# Shaping a minibinder against a PB1 domain

Our target is the PB1 domain of the NADPH oxidase activator from Dictyostelium discoideum, and our binder is a helical protein of 91 residues.

Target: KITLKVFYKDRRLIQIPVPCNLSTFIQKIELKFEITISDKFSLSFQLDGEENEINSQVQLDKMICMEINEINVKDI

Starting binder: SSELREAEDERIAAEILREAGADPEELRRRIREAVASIEDPAERRRRLRSVIRGAERILYPAPELGISDEELKVLVEELEEIEAEVEAEAQ

Co-folded model of the target and the binder:
Amino acid sequence: KITLKVFYKDRRLIQIPVPCNLSTFIQKIELKFEITISDKFSLSFQLDGEENEINSQVQLDKMICMEINEINVKDI
Amino acid sequence: SSELREAEDERIAAEILREAGADPEELRRRIREAVASIEDPAERRRRLRSVIRGAERILYPAPELGISDEELKVLVEELEEIEAEVEAEAQ
């Protein structure tokens, strides 16, 4: 398991399994913030000053592989 | 106001974390004690969730607080378990 810092209007902490599939990751965030993730929300991490959207298993795997533990949730 | 209540609950969470250290059983006991006097079950659950969120906000910058990754993992797991219990009680 790894601990992630997730920011959406408030600072919260979640734990996810490793490996973690995208649906499990999204569900954890949905439960934590009591929201439904849809095209009205963006999930992202910062890598080398660049914002990387988490919209696929590939990007989630990249975040975990690079040991990035900070995630932003934004309303679009 | 809800902002004043959140600030109060965060202060309560800070004291609980300071007293409990990295001990998950002590964290659980102190969180449950903090809301034990509230008679209304719905209000008790709301206050407990608010204290948990306050604890998360304090733990959020963990490396700067001298809390190890393993200690953080243990505490966050315990907070998640308490929150899951609260949600189950509301069913």
């Amino acid at each position: 398991k790894i601990t992630l810092k997730v920011f959406y209007k408030d600072r919260r902490l979640i734990q996810i399994p490793v490996p973690c599939n995208l649906s499990t990751f999204i569900q954890k965030i949905e439960l934590k913030f009591e929201i439904t993730i849809s095209d009205k929300f963006s999930l992202s991490f910062q890598l080398d000053g660049e914002e990387n959207e988490i919209n696929s298993q590939v990007q989630l795997d990249k975040m975990i592989c690079m040991e990035i533990n900070e995630i932003n949730v934004k309303d679009i | 106001s809800s902002e004043l209540r959140e600030a109060e609950d965060e202060r309560i969470a800070a004291e609980i974390l300071r007293e409990a250290g990295a001990d998950p059983e002590e964290l659980r006991r102190r969180i449950r004690e903090a809301v034990a006097s509230i008679e209304d079950p719905a209000e008790r659950r709301r206050r407990l969730r608010s204290v948990i969120r306050g604890a998360e906000r304090i733990l959020y910058p963990a490396p700067e607080l001298g809390i190890s990754d393993e200690e953080l993992k243990v505490l966050v797991e315990e907070l998640e378990e308490i929150e899951a219990e609260v949600e189950a009680e509301a069913q």

The binder lays helices 3 and 4 across the target's strands and an adjoining helix. From helix 3, Glu56 pairs with target Arg12 and Lys32, and Tyr60 rests on target Lys5 and Arg11. From helix 4, Val76 covers target Thr3, Leu13 and Gln15, while glutamates reach toward basic target residues.

Every structure and outcome here is a computational estimate, and none has been measured. Each candidate mutates the baseline, our best binder so far, and is compared with it.

## The helix 4 tip and the middle of helix 3

We begin with valine 35 to alanine and glutamate 87 to arginine. Neither original residue keeps contact with the target. Would this candidate bind more strongly or more weakly?

Prediction: More strongly, it seems, and it becomes the baseline. Arg87 lies against target Leu31, hydrogen-bonds to its backbone and forms a salt bridge with target Glu34. Ala35 makes no contact, so the new charge pair is the likelier cause, though neither mutation is tried alone.

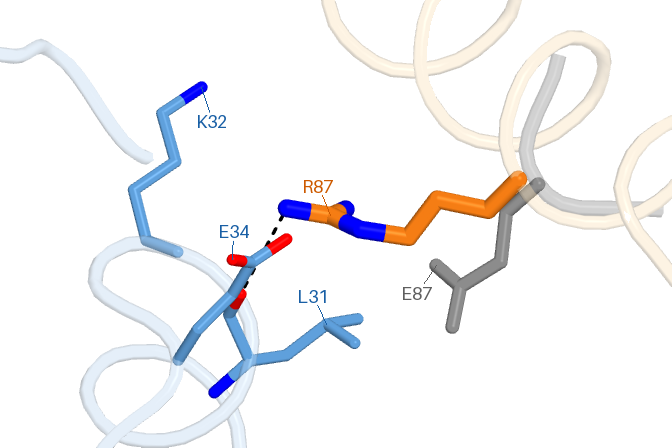
Glutamate 87 to arginine near target Leu31, Lys32 and Glu34, with the old side chain gray, the new one orange and the target's residues blue. Here and below, any dashes link polar atoms that lie close in one sampled model; the discussion ignores those that don't recur across predictions.

Now take glutamate 56 to glutamine. The glutamate pairs with target Arg12 and Lys32, touches target Leu13 and hydrogen-bonds to that leucine's backbone. How does binding shift, if at all?

Prediction: Sharply downward, with no reliable bound structure. Glutamine keeps the size but drops the charge, which suggests that this basic patch needs an acid.

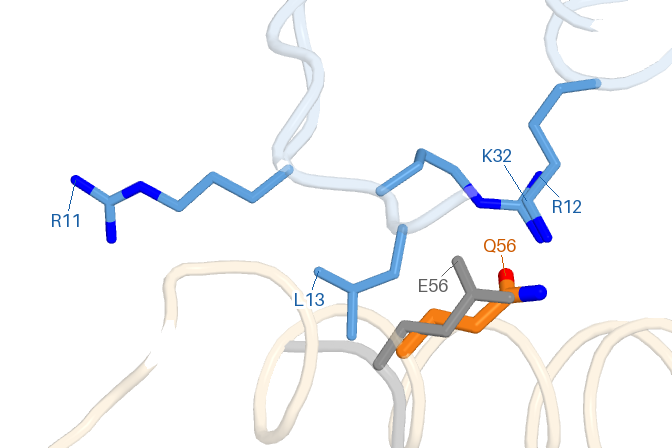
Glutamate 56 to glutamine, overlaid on the earlier pose beside target Arg12, Leu13 and Lys32.

## Around position 60

Binder Tyr60 makes a backbone hydrogen bond with target Lys5 and rests against target Lys5, Arg11, Arg12 and Leu13. Is tyrosine 60 to tryptophan positive, negative or null for affinity?

Prediction: Positive, most likely, and we carry it forward. Trp60 keeps the hydrogen bond and now covers target Lys5, Val6, Phe7 and Arg11. The broader ring probably buries more nonpolar strand surface.

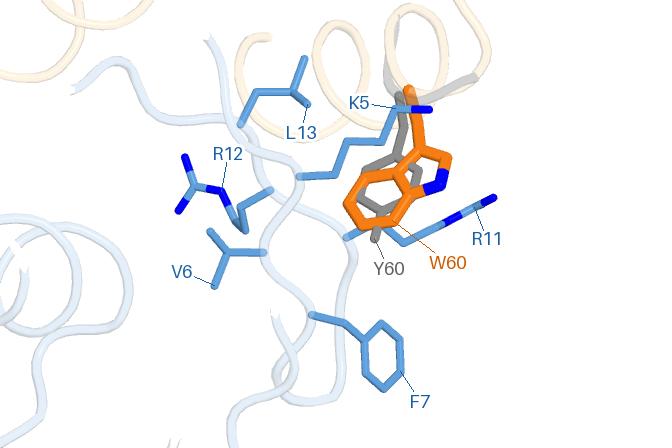
Tyrosine 60 to tryptophan among target Lys5, Val6, Phe7 and Arg11.

Say we combine tryptophan 60 to tyrosine with arginine 32 to glutamate. We have just seen the tryptophan's contacts, and binder Arg32 has no lasting ones. Gain, loss or no real change?

Prediction: A loss, so the baseline stands. Tyrosine misses target Val6 and Phe7, and binder Glu32 stays off the interface. This agrees with the preceding comparison, although position 32 could contribute.

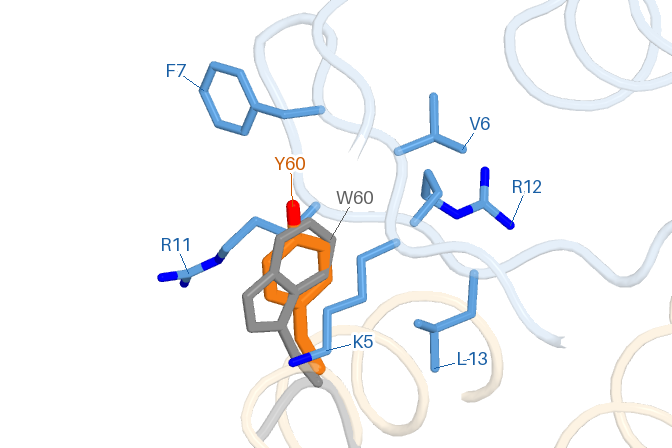
Tryptophan 60 to tyrosine beside target Lys5, Val6, Phe7 and Arg11.

## Along the target's strands

Consider arginine 53 to glycine with lysine 73 to alanine. Arg53 leans on target Arg12, and Lys73 has a backbone hydrogen bond with target Gln15. Is the interaction likely to be reinforced?

Prediction: No, likely undermined. Ala73 retains the hydrogen bond, but Gly53 loses touch with the target. Glycine may also loosen helix 3, though we cannot separate the two mutations.

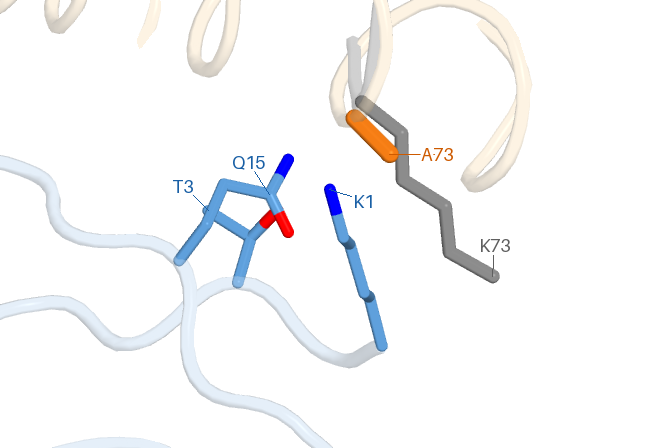
Lysine 73 to alanine near target Lys1, Thr3 and Gln15.

Next come glutamate 56 to arginine and tryptophan 60 to isoleucine. The glutamate bridges target Arg12 and Lys32, while the ring covers target Lys5 through Phe7. Is there any binding penalty?

Prediction: Yes, a heavy one, and no dependable complex emerges. Arginine would face positive charges, and isoleucine offers less surface than the ring. Either could be responsible.

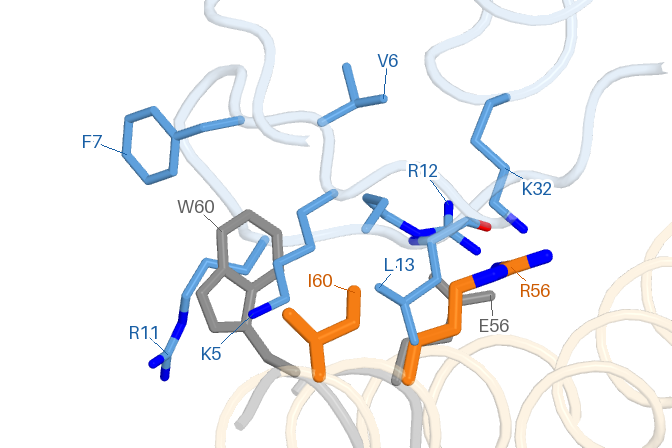
Tryptophan 60 to isoleucine and glutamate 56 to arginine, overlaid on the earlier pose near target Phe7, Arg12 and Lys32.

Try arginine 53 to alanine with proline 61 to glutamine. Arg53 lies against target Arg12, and Pro61 has no regular partner. Is this a stronger or a weaker candidate?

Prediction: Stronger, it seems, and both mutations enter the baseline. Ala53 still touches target Arg12, and Gln61 grazes target Arg11. Binder Trp60 adds contact with target Leu13 and a hydrogen bond to the backbone of target Arg12. Removing a like charge may help, as may freeing the backbone from proline.

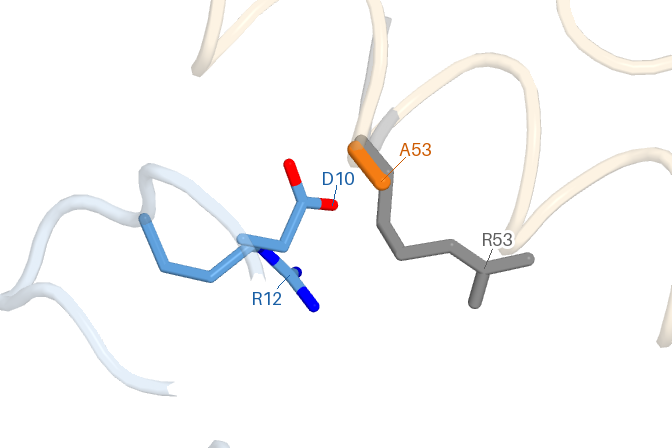
Arginine 53 to alanine beside target Asp10 and Arg12.

Binder Leu59, in helix 3, sits against target Leu13. Which way does binding move with leucine 59 to proline?

Prediction: Far downward, and the binder's placement becomes uncertain. Proline cannot donate a backbone hydrogen bond, so it probably distorts the helix besides giving up the leucine contact.

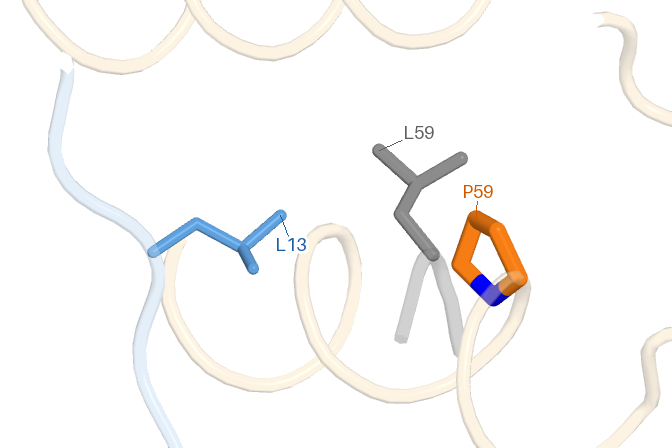
Leucine 59 to proline next to target Leu13.

Binder Arg57 forms a salt bridge with target Asp10 and lies along target Asp10 and Arg11. How would you rate arginine 57 to glutamine: positive, negative or null?

Prediction: Negative, most likely. Glutamine keeps the contact with target Arg11 but loses target Asp10, suggesting that the charge pair is useful.

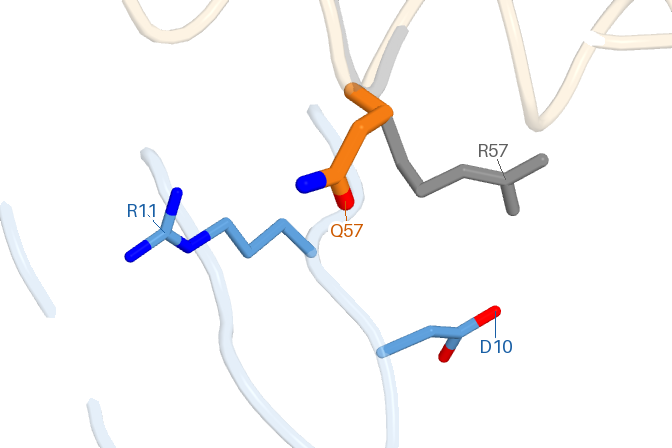
Arginine 57 to glutamine near target Asp10 and Arg11.

## The charged face of helices 3 and 4

Suppose we make valine 76 to asparagine and glutamate 77 to aspartate. The valine covers target Thr3, Leu13 and Gln15, and the glutamate pairs with target Lys1. Do we gain, lose or stay level?

Prediction: A large loss, with no convincing binding arrangement. Asparagine puts a polar group against a leucine, and aspartate has a shorter reach. Both also suit helices less well, so the cause may be shared.

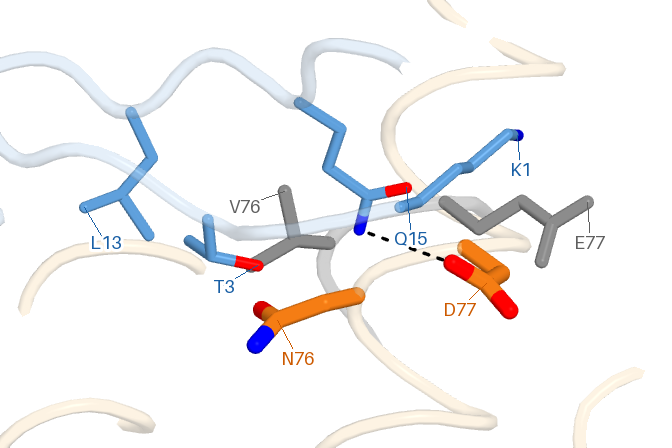
Valine 76 to asparagine and glutamate 77 to aspartate near target Lys1, Thr3, Leu13 and Gln15.

Binder Glu56 and Glu83 both pair with target Arg12 and Lys32. Would glutamate 56 to glutamine together with glutamate 83 to glutamine reinforce the interaction?

Prediction: No, it is likely badly undermined, and no trustworthy pose results. The mutation at 56 does this alone, so we learn little about 83.

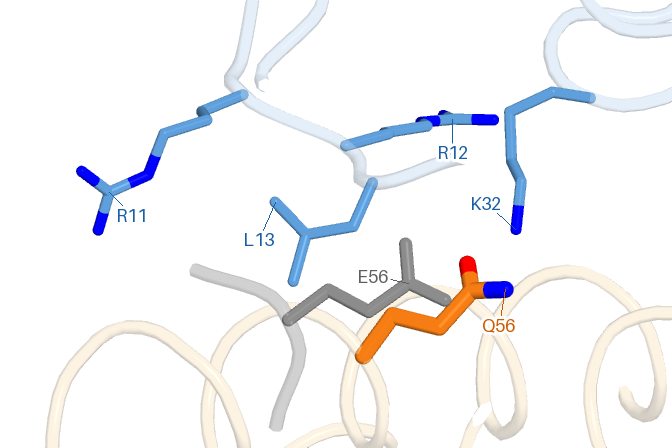
Glutamate 56 to glutamine beside target Arg12, Leu13 and Lys32.

Now consider alanine 53 to glutamine with glutamate 77 to tyrosine. The alanine touches target Arg12, and the glutamate pairs with target Lys1. Does binding pay a penalty?

Prediction: Yes, a penalty. Gln53 still meets target Arg12, while Tyr77 only brushes target Lys1 and Gln15. The missing salt bridge is a plausible cause, though it is not isolated.

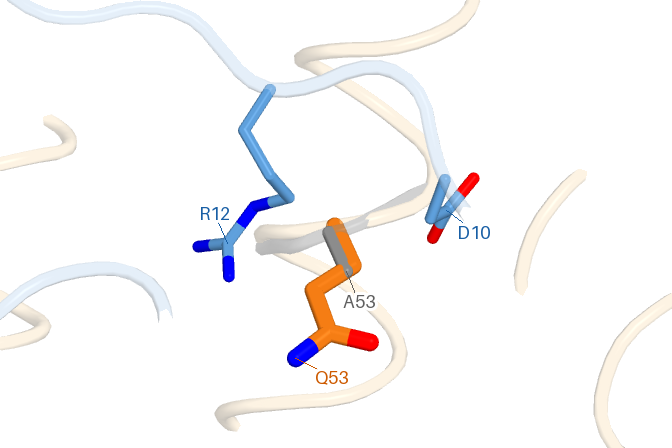
Alanine 53 to glutamine near target Asp10 and Arg12.

Take alanine 53 to serine with glutamate 83 to serine. Ala53 rests on target Arg12, and Glu83 bridges target Arg12 and Lys32. Should we expect stronger or weaker binding?

Prediction: Much weaker, it seems, without a credible bound structure. Losing an acid from the basic patch could explain this, but serine at 53 may contribute.

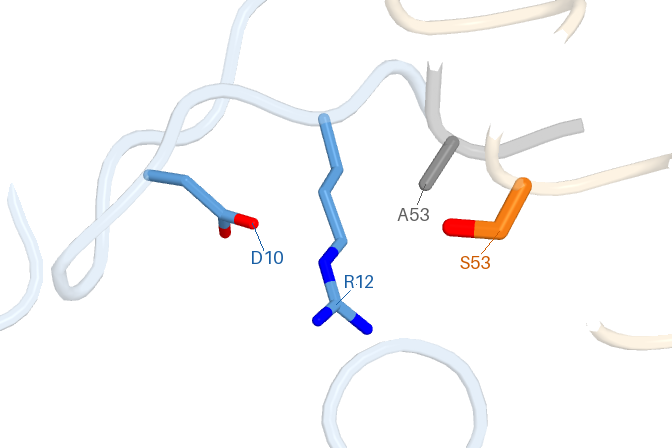
Alanine 53 to serine near target Asp10 and Arg12.

Here we pair arginine 57 to tyrosine with valine 76 to leucine. The arginine engages target Asp10 and Arg11, and the valine covers target Thr3, Leu13 and Gln15. Does binding shift?

Prediction: Yes, steeply downward. Tyr57 finds no stable partner. Leu76 keeps the valine's contacts, but binder Glu56 no longer nestles against target Arg12 and Leu13. The lost bridge to target Asp10 probably matters, and leucine's extra bulk may disturb the fit.

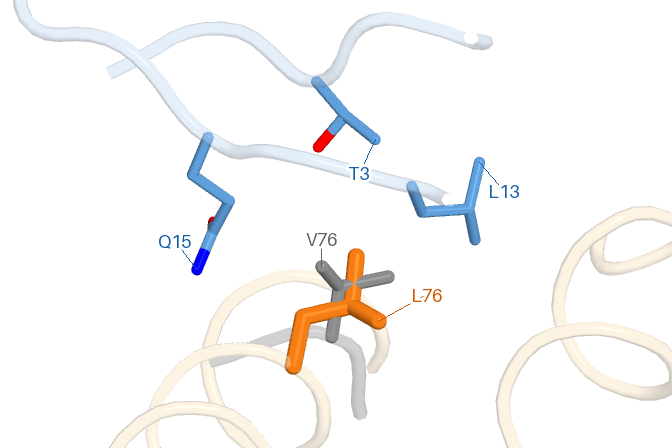
Valine 76 to leucine against target Thr3, Leu13 and Gln15.

What about glutamate 56 to arginine with arginine 57 to phenylalanine? The glutamate pairs with target Arg12 and Lys32, and the arginine with target Asp10. Positive, negative or null?

Prediction: Strongly negative, most likely, with the docking left unresolved. Neither replacement can make the original salt bridges, and position 56 would probably repel its former partners.

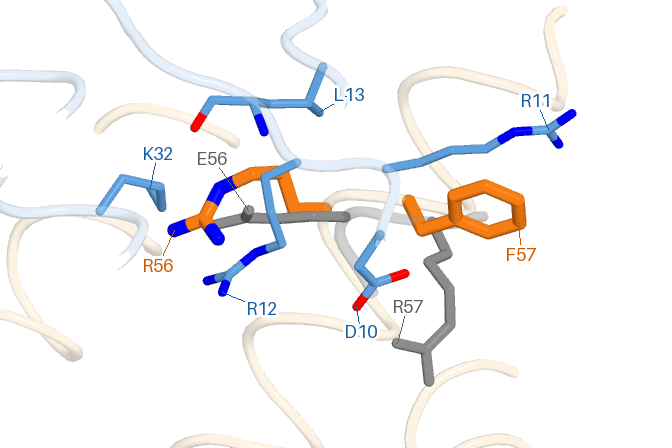
Glutamate 56 to arginine and arginine 57 to phenylalanine, overlaid on the earlier pose near target Asp10, Arg12 and Lys32.

## The flanks of helix 3 and the middle of helix 4

Say we introduce isoleucine 52 to serine and glutamine 61 to glutamate. The originals only skim target Arg12 and Arg11, respectively. Gain, loss or no real change?

Prediction: A loss, even though Glu61 forms a salt bridge with target Arg11. Ser52 makes no contact, and binder Ala53 slips off target Arg12. Perhaps the isoleucine helps hold helix 3 in place.

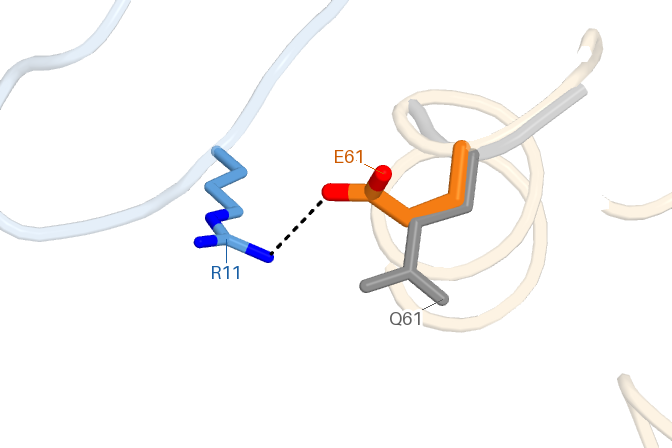
Glutamine 61 to glutamate beside target Arg11.

Binder Glu80 touches target Ile14, hydrogen-bonds to the backbone of target Gln15 and pairs with target Lys28. Is glutamate 80 to phenylalanine likely to reinforce binding?

Prediction: No, it likely undermines it severely, leaving no well-defined complex. The ring can supply neither polar interaction and may crowd the site.

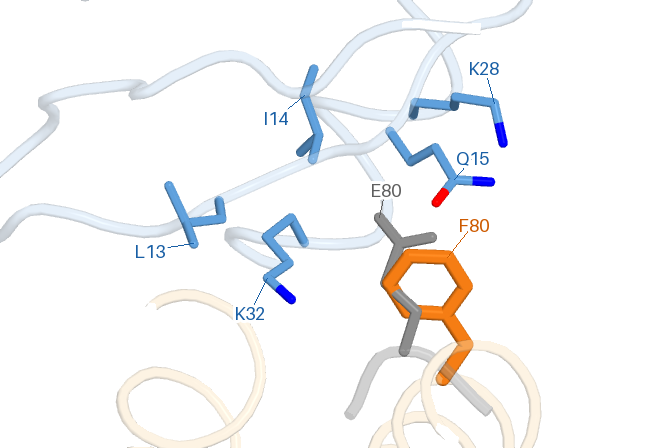
Glutamate 80 to phenylalanine near target Ile14, Gln15 and Lys28.

Now try isoleucine 52 to asparagine with glutamine 61 to methionine. Again, the originals lightly touch target Arg12 and Arg11. Any cost to binding?

Prediction: Yes, there is a cost. Met61 still grazes target Arg11, but Asn52 loses contact. Binder Ala53 leaves target Arg12, and binder Trp60 loses target Leu13 and its hydrogen bond to target Arg12. Both polar replacements at 52 accompany a decline, though each comes with a mutation at 61.

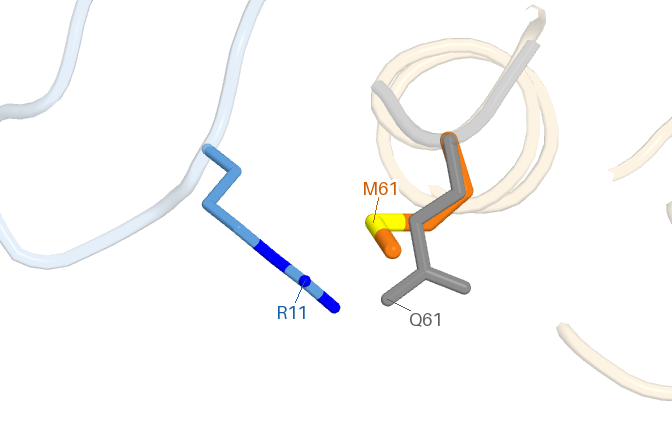
Glutamine 61 to methionine beside target Arg11.

Binder Val76 sits on target Thr3, Leu13 and Gln15. Does valine 76 to threonine make a stronger or a weaker candidate?

Prediction: Weaker, it seems. Threonine has nearly the same shape but loses contact with target Leu13, probably because a hydroxyl suits that nonpolar surface less than a methyl does.

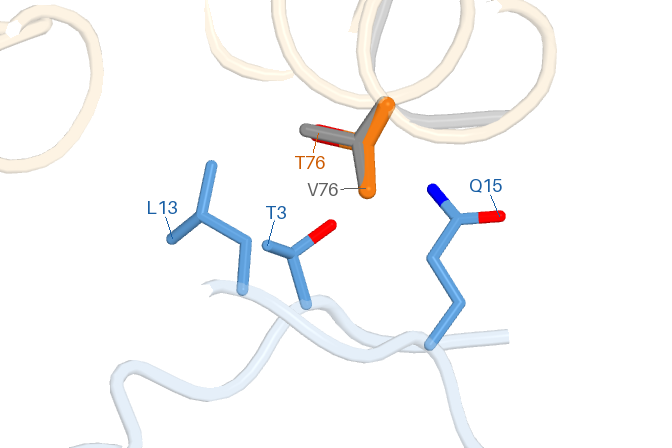
Valine 76 to threonine beside target Thr3, Leu13 and Gln15.

## What this target wants

The best design carries valine 35 to alanine, arginine 53 to alanine, tyrosine 60 to tryptophan, proline 61 to glutamine and glutamate 87 to arginine. It has a confidently modelled interface and is predicted to bind far better than the starting design.

Final binder: SSELREAEDERIAAEILREAGADPEELRRRIREAAASIEDPAERRRRLRSVIAGAERILWQAPELGISDEELKVLVEELEEIEAEVRAEAQ

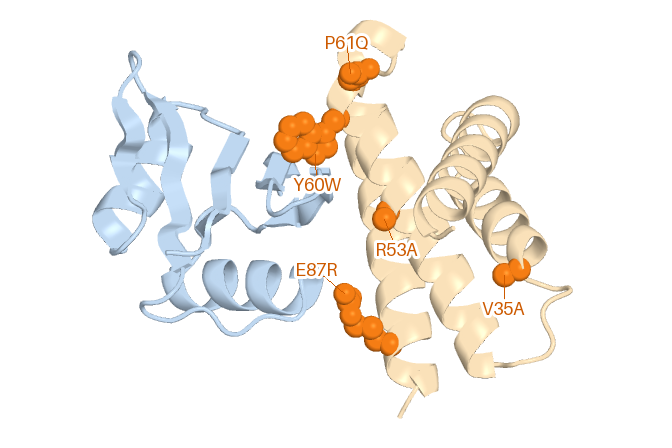
The final complex, with the target pale blue, the binder pale orange and side chains that differ from the start as orange spheres.

The predictions favor acids facing the target's basic residues. The clearest cases are binder Glu56, opposite target Arg12 and Lys32, and binder Glu80, opposite target Lys28 and the strand backbone. Binder Glu83 and Glu77 appear useful too, although they are only mutated alongside other positions. The target's acids favor arginine, at binder position 57 for target Asp10 and, less certainly, at 87 for target Glu34.

Among these charges, the predictions favor a broad tryptophan at binder position 60 over target Lys5 through Phe7, and a compact, nonpolar valine at 76 against target Leu13. Binder Leu59, Ala53 and Ile52 also seem worth keeping. They disfavor neutralizing or reversing the paired charges, placing polar groups at 76, and putting proline at 59.